The surface we are looking at belongs to a cyclic nucleotide-gated potassium channel from Granulosicoccus, possibly just one domain of it. A nanobody covers a long helix carrying both charged and hydrophobic side chains, the edge of a neighboring strand, and an acidic patch near the start of the chain.

Here is the target: MSIEDEYEILSRIELFESLESVQLKRLIFVSQRYQLQAGEYLFRQNDACNRVFAILQGECSVLVNTNHGEIALAVQGVGDLVGEMAAISGEPRNASIRANTACEVIGFEASDFISTVTNHPDTALMMMKILSERMAILRRQLDTLRNKQLNQ

And here is the starting nanobody: QVQLQESGGGLVMTGGSLRLSCAVSGRTRSLKLLAWFRQAPGKEREFVSGMRANGGSTYSADSVKDRFTISRDKTKNTVYLQMNSLKPEDTAVYYCAAVTLSLQGPVSSADNYYYWGQGTQVTVSS

The predicted pose of the binder on its target:
Amino acid sequence: MSIEDEYEILSRIELFESLESVQLKRLIFVSQRYQLQAGEYLFRQNDACNRVFAILQGECSVLVNTNHGEIALAVQGVGDLVGEMAAISGEPRNASIRANTACEVIGFEASDFISTVTNHPDTALMMMKILSERMAILRRQLDTLRNKQLNQ
Amino acid sequence: QVQLQESGGGLVMTGGSLRLSCAVSGRTRSLKLLAWFRQAPGKEREFVSGMRANGGSTYSADSVKDRFTISRDKTKNTVYLQMNSLKPEDTAVYYCAAVTLSLQGPVSSADNYYYWGQGTQVTVSS
């Protein structure tokens, strides 16, 4: 994949919408690339967080450990950020990421990612909008599940 | 944050074709899943066809998979449903649906979609 193709994918990520091209190119310049085979883990729950990733090709599952084994919660694909929540919080990974297909991902140092978000107010505001919407969607899903349980 | 507006419904003869359009506005870069559902009078809403927004696979209900095709034009922010070889049993209100968070679960589950259009009527006469 060419550097121009990487820039095209990353420039369309909603969080980066407000970044100037030079700022995004700087982030890409200091990044690393990773290849995953299907079934391979990018990182596991409880790993120390040192990088944020974006998916350039392929699809991954978000997995969490439970008493009944590892379960899938969500799917991530091309143009998705992966692992950004742990970087924002400063805590260990709260989930595992496993490739469903062969994947190509780009990784940014967590400090570079956080600096990019916090030094650009419109980018920081976009992060808040994204998180607020995720909370609303997840709450609706929880309300749906609770209503189904009460009716049983 | 995402608004959906369907168009292109109407009256069509059995064997005919229609193309439904869904104009998508708002935070379109955050879309993860896109789908069409339909609801006939007295029936539950059912899945017709869906796709992952990032150029992924498309999925169709068995009853339509050889006749209906979902597609997307990112430059126009429009989702299409091409409906060919229409039958009277295809008569329904057709809804466009979307979500910005891809949870694990089948694309065909209406519970996976947070944003919904108001629907467009398709009537297939014999």
């Amino acid at each position: 994949m060419s550097i121009e193709d990487e820039y095209e994918i990353l420039s369309r990520i909603e969080l980066f919408e407000s970044l100037e091209s030079v700022q995004l190119k700087r982030l890409i310049f200091v990044s690393q690339r990773y290849q995953l085979q299907a079934g391979e883990y990018l990182f596991r729950q409880n790993d120390a967080c040192n990088r944020v990733f974006a998916i350039l090709q392929g699809e991954c599952s978000v997995l969490v450990n439970t008493n009944h084994g590892e379960i899938a919660l969500a799917v991530q694909g091309v143009g998705d950020l992966v692992g950004e929540m742990a970087a924002i919080s400063g805590e260990p990974r709260n989930a595992s990421i496993r490739a469903n297909t062969a994947c190509e991902v780009i990784g940014f140092e967590a400090s570079d990612f956080i600096s990019t978000v916090t030094n650009h107010p419109d980018t920081a505001l976009m992060m808040m909008k994204i998180l607020s919407e995720r909370m609303a969607i997840l709450r609706r899903q929880l309300d749906t599940l609770r209503n189904k349980q009460l009716n049983q | 944050q995402v608004q959906l507006q369907e168009s292109g419904g109407g009256l069509v003869m059995t064997g005919g074709s229609l193309r439904l359009s869904c104009a998508v506005s708002g935070r379109t870069r955050s879309l993860k899943l896109l789908a069409w559902f339909r609801q006939a009078p007295g029936k539950e809403r059912e899945f017709v066809s869906g796709m992952r927004a990032n150029g992924g696979s498309t999925y169709s209900a068995d009853s339509v998979k050889d006749r209906f095709t979902i597609s997307r034009d990112k430059t126009k922010n429009t989702v299409y449903l091409q409906m060919n070889s229409l039958k009277p049993e295809d008569t329904a209100v057709y809804y466009c649906a979307a979500v910005t968070l891809s949870l694990q679960g089948p694309v065909s589950s209406a519970d996976n979609y947070y944003y919904w259009g108001q629907g467009t009527q398709v009537t297939v006469s014999s």

Every structure and effect we discuss is computed from a prediction of the interface, not measured. Residues are numbered sequentially along each chain, without an antibody numbering scheme.

Of the nanobody's binding loops, CDR1 faces the acidic patch, CDR2 makes a little contact, and CDR3 spans the helix and strand. Each variant is built on, and compared with, the best nanobody so far, our working design.

## Variant 1: positions 30 and 114

We begin with glutamine in place of Ser30 in CDR1 and isoleucine in place of Tyr114 in CDR3, and the modelled interaction gets much weaker. Ser30 only grazes the target's Glu14, but Tyr114 lies against the target's Ile137 and Arg140, with a backbone hydrogen bond to the latter. Losing that broad ring may be the problem, though the substitutions come together and the variant cannot be placed reliably. We keep neither.

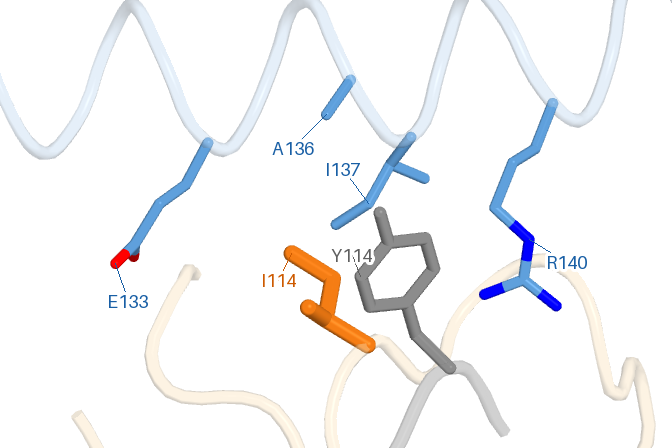
Isoleucine in place of Tyr114, with the old side chain gray, the new one orange, and target residues, including Ile137 and Arg140, blue. Throughout, dashed lines are the polar contacts of just the one model drawn; some don't hold up in repeat predictions, and the text doesn't count them.

## Variant 2: position 27

Phenylalanine in place of Arg27 in CDR1 is computed to be strongly unfavorable. The arginine forms salt bridges with the target's Glu14 and Glu133, linking the acidic patch to the long helix, and rests against its Ile130. A neutral ring cannot replace those bridges, which may be why no dependable binding arrangement emerges. Arg27 stays.

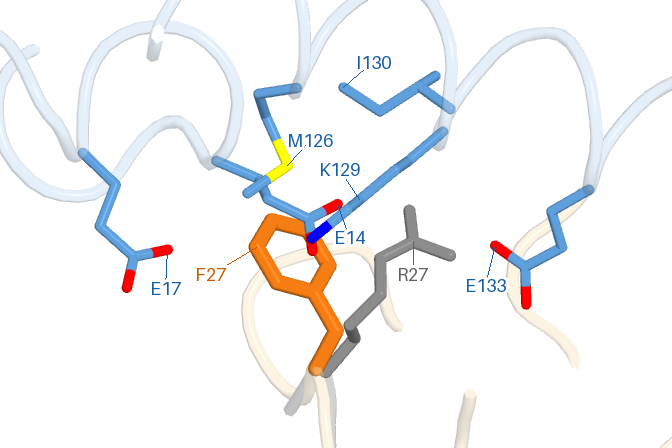
Phenylalanine in place of Arg27, laid onto the earlier pose near the target's Glu14, Ile130 and Glu133.

## Variant 3: positions 52 and 103

With glutamate in place of Arg52 in CDR2 and threonine in place of Leu103 in CDR3, the modelled interaction gets weaker. The charge reversal removes a salt bridge to the target's Glu59. Leucine's packing against the target's Gln141 also goes, and threonine merely brushes its Ala74. The nanobody shifts, gaining some CDR1 contacts but losing both Arg27 salt bridges. Either substitution could be responsible, and both are dropped.

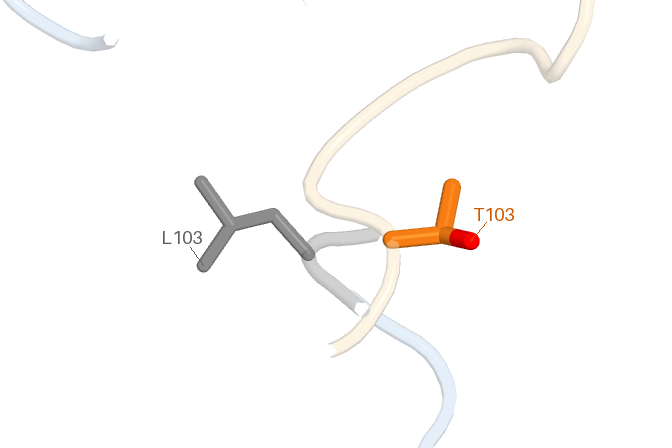
Threonine in place of Leu103, with the old binder laid onto the new pose and no target residue close enough to draw.

## Variant 4: position 111

Serine in place of Asp111 in CDR3 leaves the modelled interaction essentially unchanged. The salt bridge to the target's Lys148 disappears, while the backbone hydrogen bond to its Gln141 survives. That bridge apparently contributes little. With nothing gained, the working design keeps aspartate.

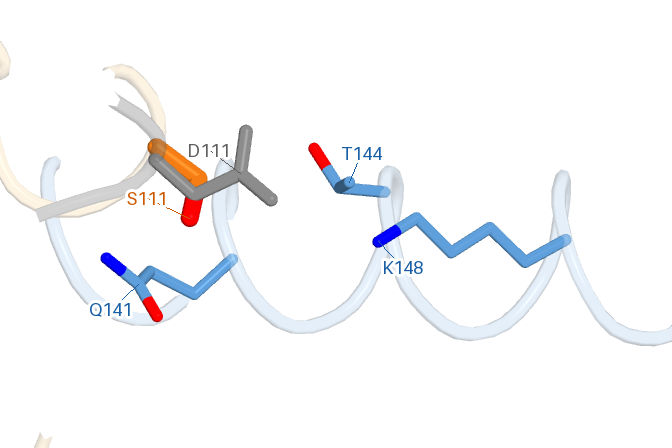
Serine in place of Asp111, beside the target's Gln141, Thr144 and Lys148.

## Variant 5: positions 111 and 115

Now take tyrosine in place of Asp111 and arginine in place of Tyr115, both in CDR3. The pair is computed to be highly unfavorable. It removes the aspartate that pairs with the target's Lys148 and the tyrosine that hydrogen bonds to its Glu133, and the new placement is too uncertain to read. Since the aspartate looks dispensable, suspicion falls on position 115, but we cannot separate the two. Neither is kept.

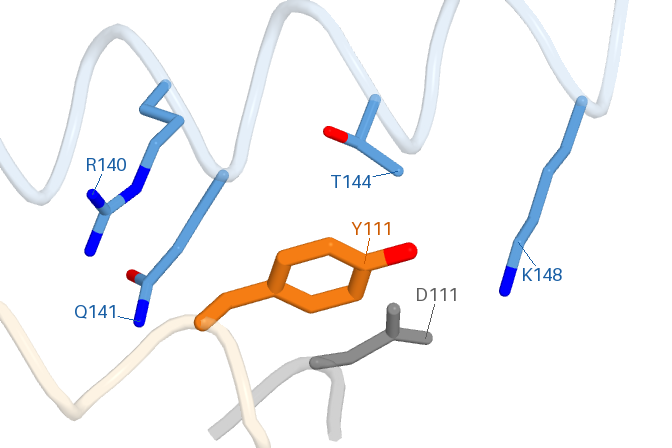
Tyrosine in place of Asp111, near the target's Arg140, Gln141, Thr144 and Lys148.

## Variant 6: position 27

Histidine in place of Arg27 makes the modelled interaction far weaker, and the prediction no longer settles on a trustworthy complex. Histidine is polar, but shorter than arginine and mostly uncharged at neutral pH, so it probably cannot bridge the target's Glu14 and Glu133. The working design stands.

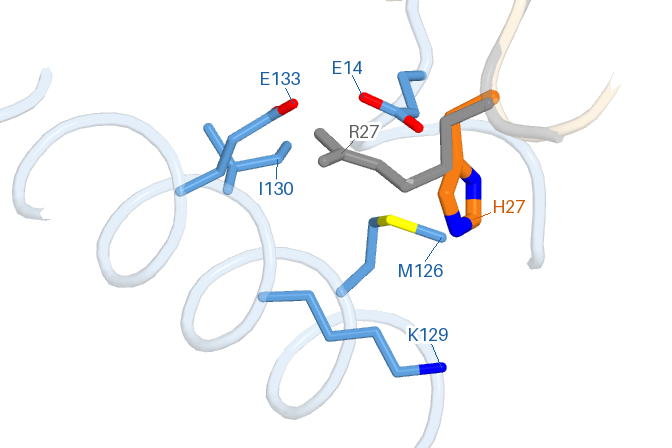
Histidine in place of Arg27, laid onto the earlier pose by the target's Glu14, Ile130 and Glu133.

## Variant 7: position 112

Leucine in place of Asn112 in CDR3 is computed to be favorable. Old and new side chains alike only skim the target's Gln141, so the contacts do not explain the gain. A hydrophobic residue might help the loop hold its shape, but that is conjecture. Leu112 joins the working design.

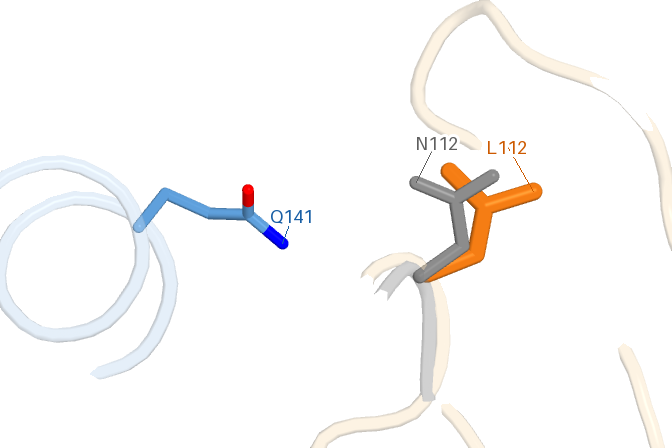
Leucine in place of Asn112, next to the target's Gln141.

## Variant 8: positions 101 and 113

Next come phenylalanine in place of Leu101 and histidine in place of Tyr113, both in CDR3, and the modelled interaction becomes much weaker. Leu101 nestles against the target's hydrophobic Ile137 and Leu138, whereas Tyr113 hardly reaches its Arg140. A rigid ring may fit poorly where leucine sits, but with two substitutions and no reliable structure, the cause stays open. Both are set aside.

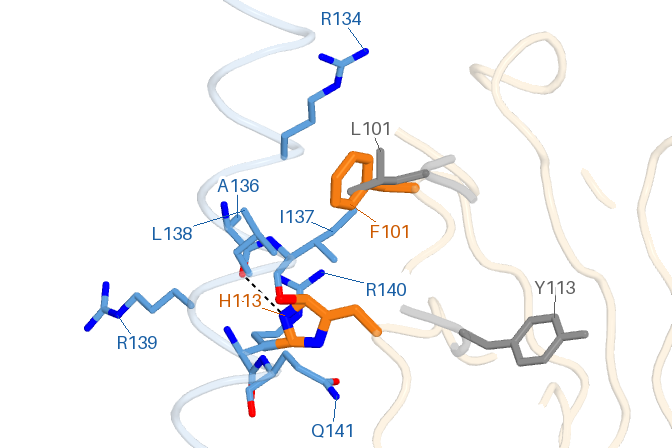
Phenylalanine in place of Leu101 and histidine in place of Tyr113, along the target's Ile137, Leu138 and Arg140.

## Variant 9: position 103

Histidine in place of Leu103 is computed to be very unfavorable. Leucine leans on the target's Gln141, while histidine makes only glancing contact with its Ala74 and Val75. The binder also loses backbone hydrogen bonds, from Ser102 to the target's Val75 and from Asp111 to its Gln141. Leucine seems to help seat CDR3 between helix and strand, and it stays.

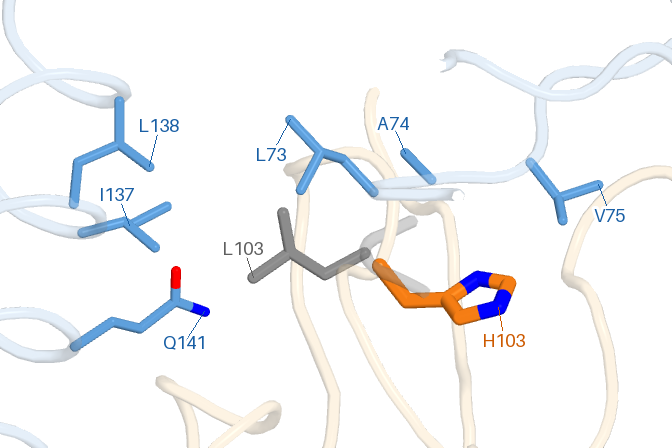
Histidine in place of Leu103, among the target's Ala74, Val75, Ile137 and Gln141.

## Variant 10: positions 27 and 30

With glutamine in place of Arg27 and threonine in place of Ser30, the modelled interaction gets far weaker. Ser30 only lightly meets the target's Glu14 and Glu133, the glutamates that Arg27 bridges. The variant's position on the target is unresolved, but lost positive charge is the likelier cause, given the single substitutions at position 27. We carry neither forward.

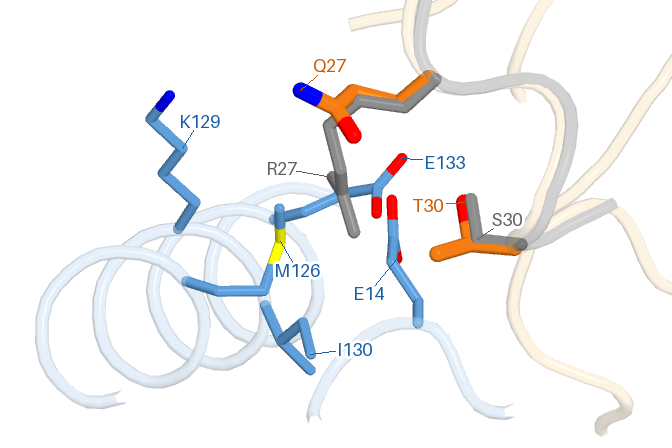
Glutamine in place of Arg27 and threonine in place of Ser30, laid onto the earlier pose near the target's Glu14 and Glu133.

## Variant 11: positions 102, 104 and 109

Here CDR3 has asparagine in place of Ser102, threonine in place of Gln104 and asparagine in place of Ser109. The modelled interaction gets stronger. Positions 102 and 104 keep their backbone pairing with the target's Val75 and Leu73, much like adjacent strands in a sheet. Asn102 adds packing against that valine, and Thr104 adds hydrogen bonds to the backbone of the target's Ala72, Leu73 and Ala74. Position 109 makes no lasting contact before or after. A hydroxyl held close to the main chain plausibly suits this strand edge, although no substitution is isolated. All three enter the working design.

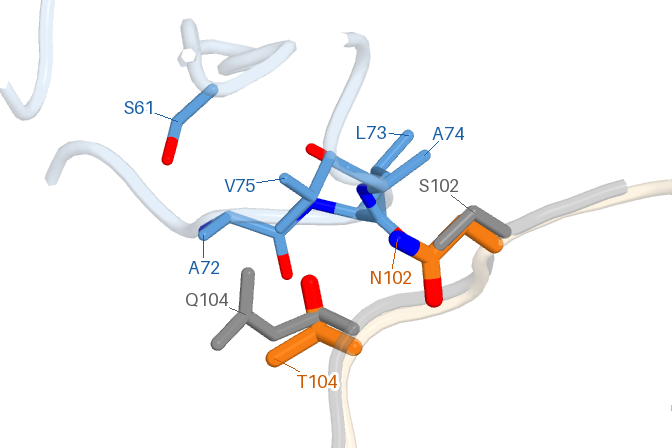
Threonine in place of Gln104 and asparagine in place of Ser102, beside the target's Ala72 through Val75.

## Variant 12: positions 33 and 111

Isoleucine in place of Leu33 in CDR1, together with tyrosine in place of Asp111, is computed to be favorable. Neither residue at position 33 consistently reaches the target. Position 111 gives up the target's Gln141, Thr144 and Lys148, and instead lies against its Arg140 and makes a backbone hydrogen bond to it. Aromatic rings often sit well against arginine. Nearby, Leu103 gains packing with the target's Ile137, and Thr104 trades a hydrogen bond to the target's Ala74 for one to its Gln141. The loop may be better seated, but the credit belongs to the pair, and we keep both.

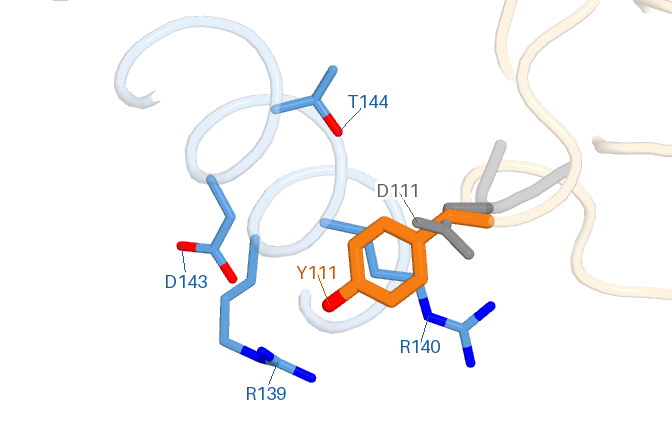
Tyrosine in place of Asp111, with the old binder laid onto the new pose near the target's Arg140, Asp143 and Thr144.

## Variant 13: position 99

With phenylalanine in place of Val99 in CDR3, the modelled interaction gets weaker. Both side chains meet the target's Ile137. Some packing is gained elsewhere, but Thr100 stops packing against the target's Glu133, and hydrogen bonds are lost from Ser30 to the target's Glu14 and from the Thr104 backbone to its Gln141. The extra bulk probably nudges the loops out of place. Valine remains.

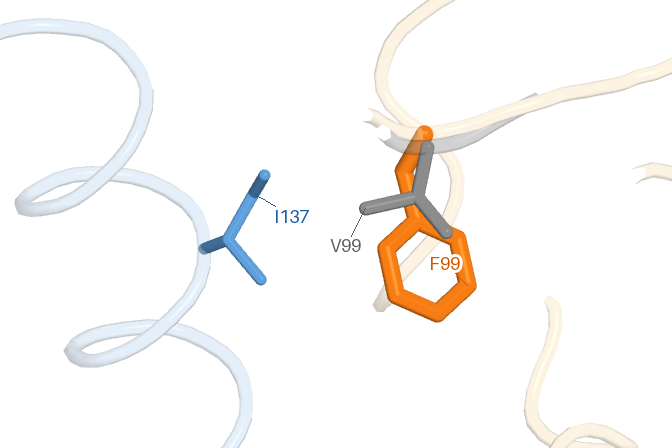
Phenylalanine in place of Val99, beside the target's Ile137.

## Variant 14: positions 27 and 114

Leucine in place of Arg27 and glutamine in place of Tyr114 are together computed to be strongly unfavorable. We lose both the charge that bridges the target's Glu14 and Glu133 and the ring that covers its Glu133 and Ile137. No credible arrangement is predicted, and either loss might account for that. Neither substitution is retained.

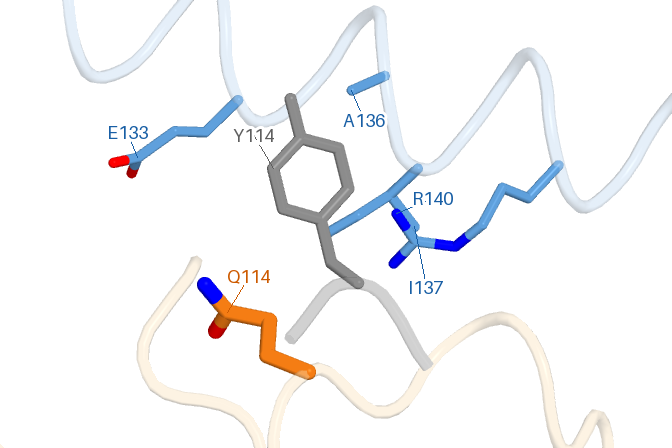
Glutamine in place of Tyr114, near the target's Glu133, Ile137 and Arg140.

## Variant 15: positions 100 and 104

Consider serine in place of Thr100 and leucine in place of Thr104, both in CDR3: the modelled interaction gets much weaker. Ser100 still hydrogen bonds to the target's Glu133 but no longer packs against it. Leu104 keeps the backbone pairing and even covers more of the strand, yet loses threonine's other hydrogen bonds, to the target's Ala72, Leu73 and Gln141. The binder's Ser30, Asn109 and Tyr111 lose hydrogen bonds too. Extra hydrophobic contact apparently cannot cover these combined losses, so both threonines stay.

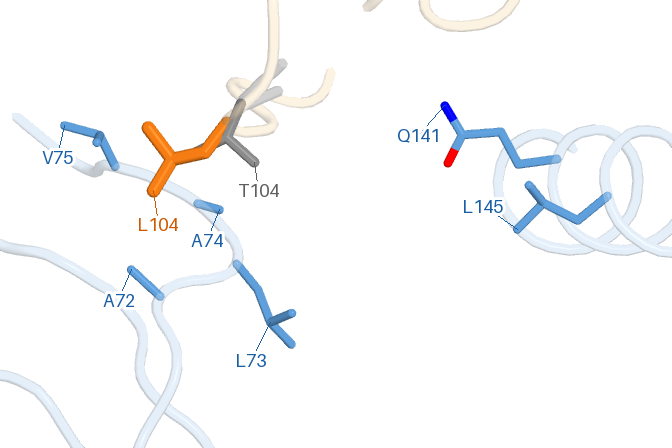
Leucine in place of Thr104, with the target's Ala72 through Val75 and Gln141.

## Variant 16: positions 29 and 104

Lysine in place of Arg29 in CDR1, with glycine in place of Thr104, is computed to be highly unfavorable. Although still positive, lysine fails to keep the salt bridge to the target's Glu17. Glycine retains only the backbone pairing with the target's Leu73, and the binder's Leu103 comes away from the helix. A more flexible CDR3 and a looser CDR1 could both contribute. The working design is unchanged.

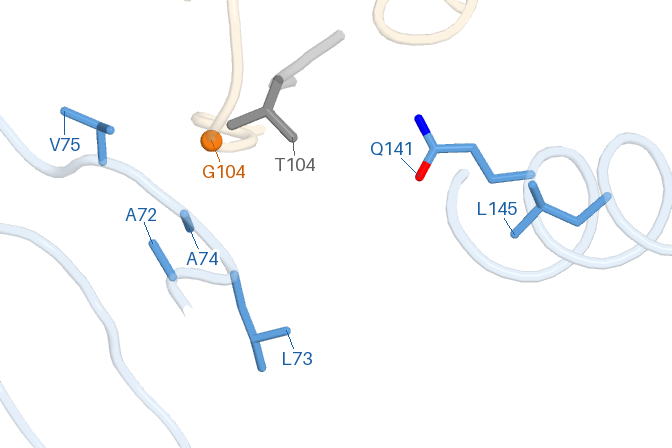
Glycine in place of Thr104, near the target's Ala72 through Val75 and Gln141.

## Variant 17: positions 104 and 111

Serine in place of Thr104 and tryptophan in place of Tyr111 make the modelled interaction far weaker. Serine holds on to the strand but loses the hydrogen bonds to the target's Gln141. Tryptophan rests on the target's Gln141 and Thr144 instead of its Arg140, and the binder's Leu103, Asn109 and Leu112 all lose contacts with the helix. The missing methyl group, the larger ring or both may unsettle the loop. We keep neither.

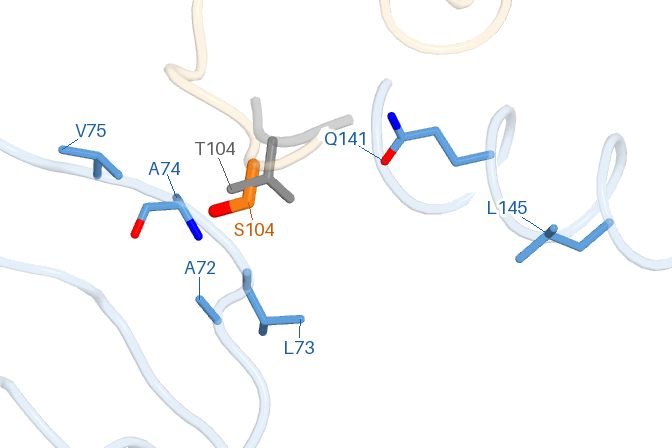
Serine in place of Thr104, beside the target's Ala72 through Val75 and Gln141.

## What the predictions favor

The best design overall is variant 12: QVQLQESGGGLVMTGGSLRLSCAVSGRTRSLKILAWFRQAPGKEREFVSGMRANGGSTYSADSVKDRFTISRDKTKNTVYLQMNSLKPEDTAVYYCAAVTLNLTGPVSNAYLYYYWGQGTQVTVSS

It carries Ile33, Asn102, Thr104, Asn109, Tyr111 and Leu112, and its modelled interaction is much stronger than the starting nanobody's, with a confidently predicted interface. Whether it really binds is unknown.

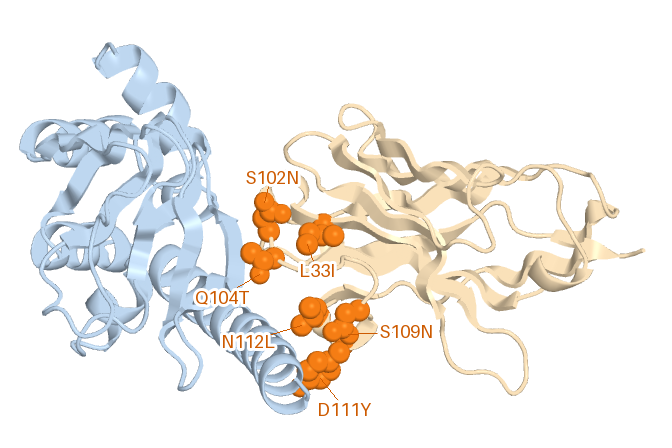
The whole final complex, with the target pale blue, the binder pale orange and the side chains that differ from the start as orange spheres.

So what does this target want? At the acidic patch, the predictions favor long, positive side chains, above all Arg27 between the target's Glu14 and Glu133. Every variant that replaces it fares much worse. The binder's Arg29 and Lys32 add salt bridges to the target's Glu17 and Asp80, while its Thr100 and Tyr115 hydrogen bond to the target's Glu133.

Around the target's Ile137, they favor moderately sized aliphatic residues, the binder's Val99, Leu101 and Leu103, alongside the ring of Tyr114. Farther along, the binder's Tyr111 and Leu112 cover the target's Arg140 and Gln141, and the salt bridge to its Lys148 appears expendable. At the strand edge, they favor backbone pairing through binder positions 102 and 104, with threonine at 104 linking strand to helix, although that position is only ever changed in combination.

The things to avoid, on these predictions, are removing the charge at binder position 27, putting rings at 99, 101 or 103, and giving up Thr104, Tyr114 or Tyr115. Single substitutions support those warnings at 27, 99 and 103, and the rest are inferred from combined changes.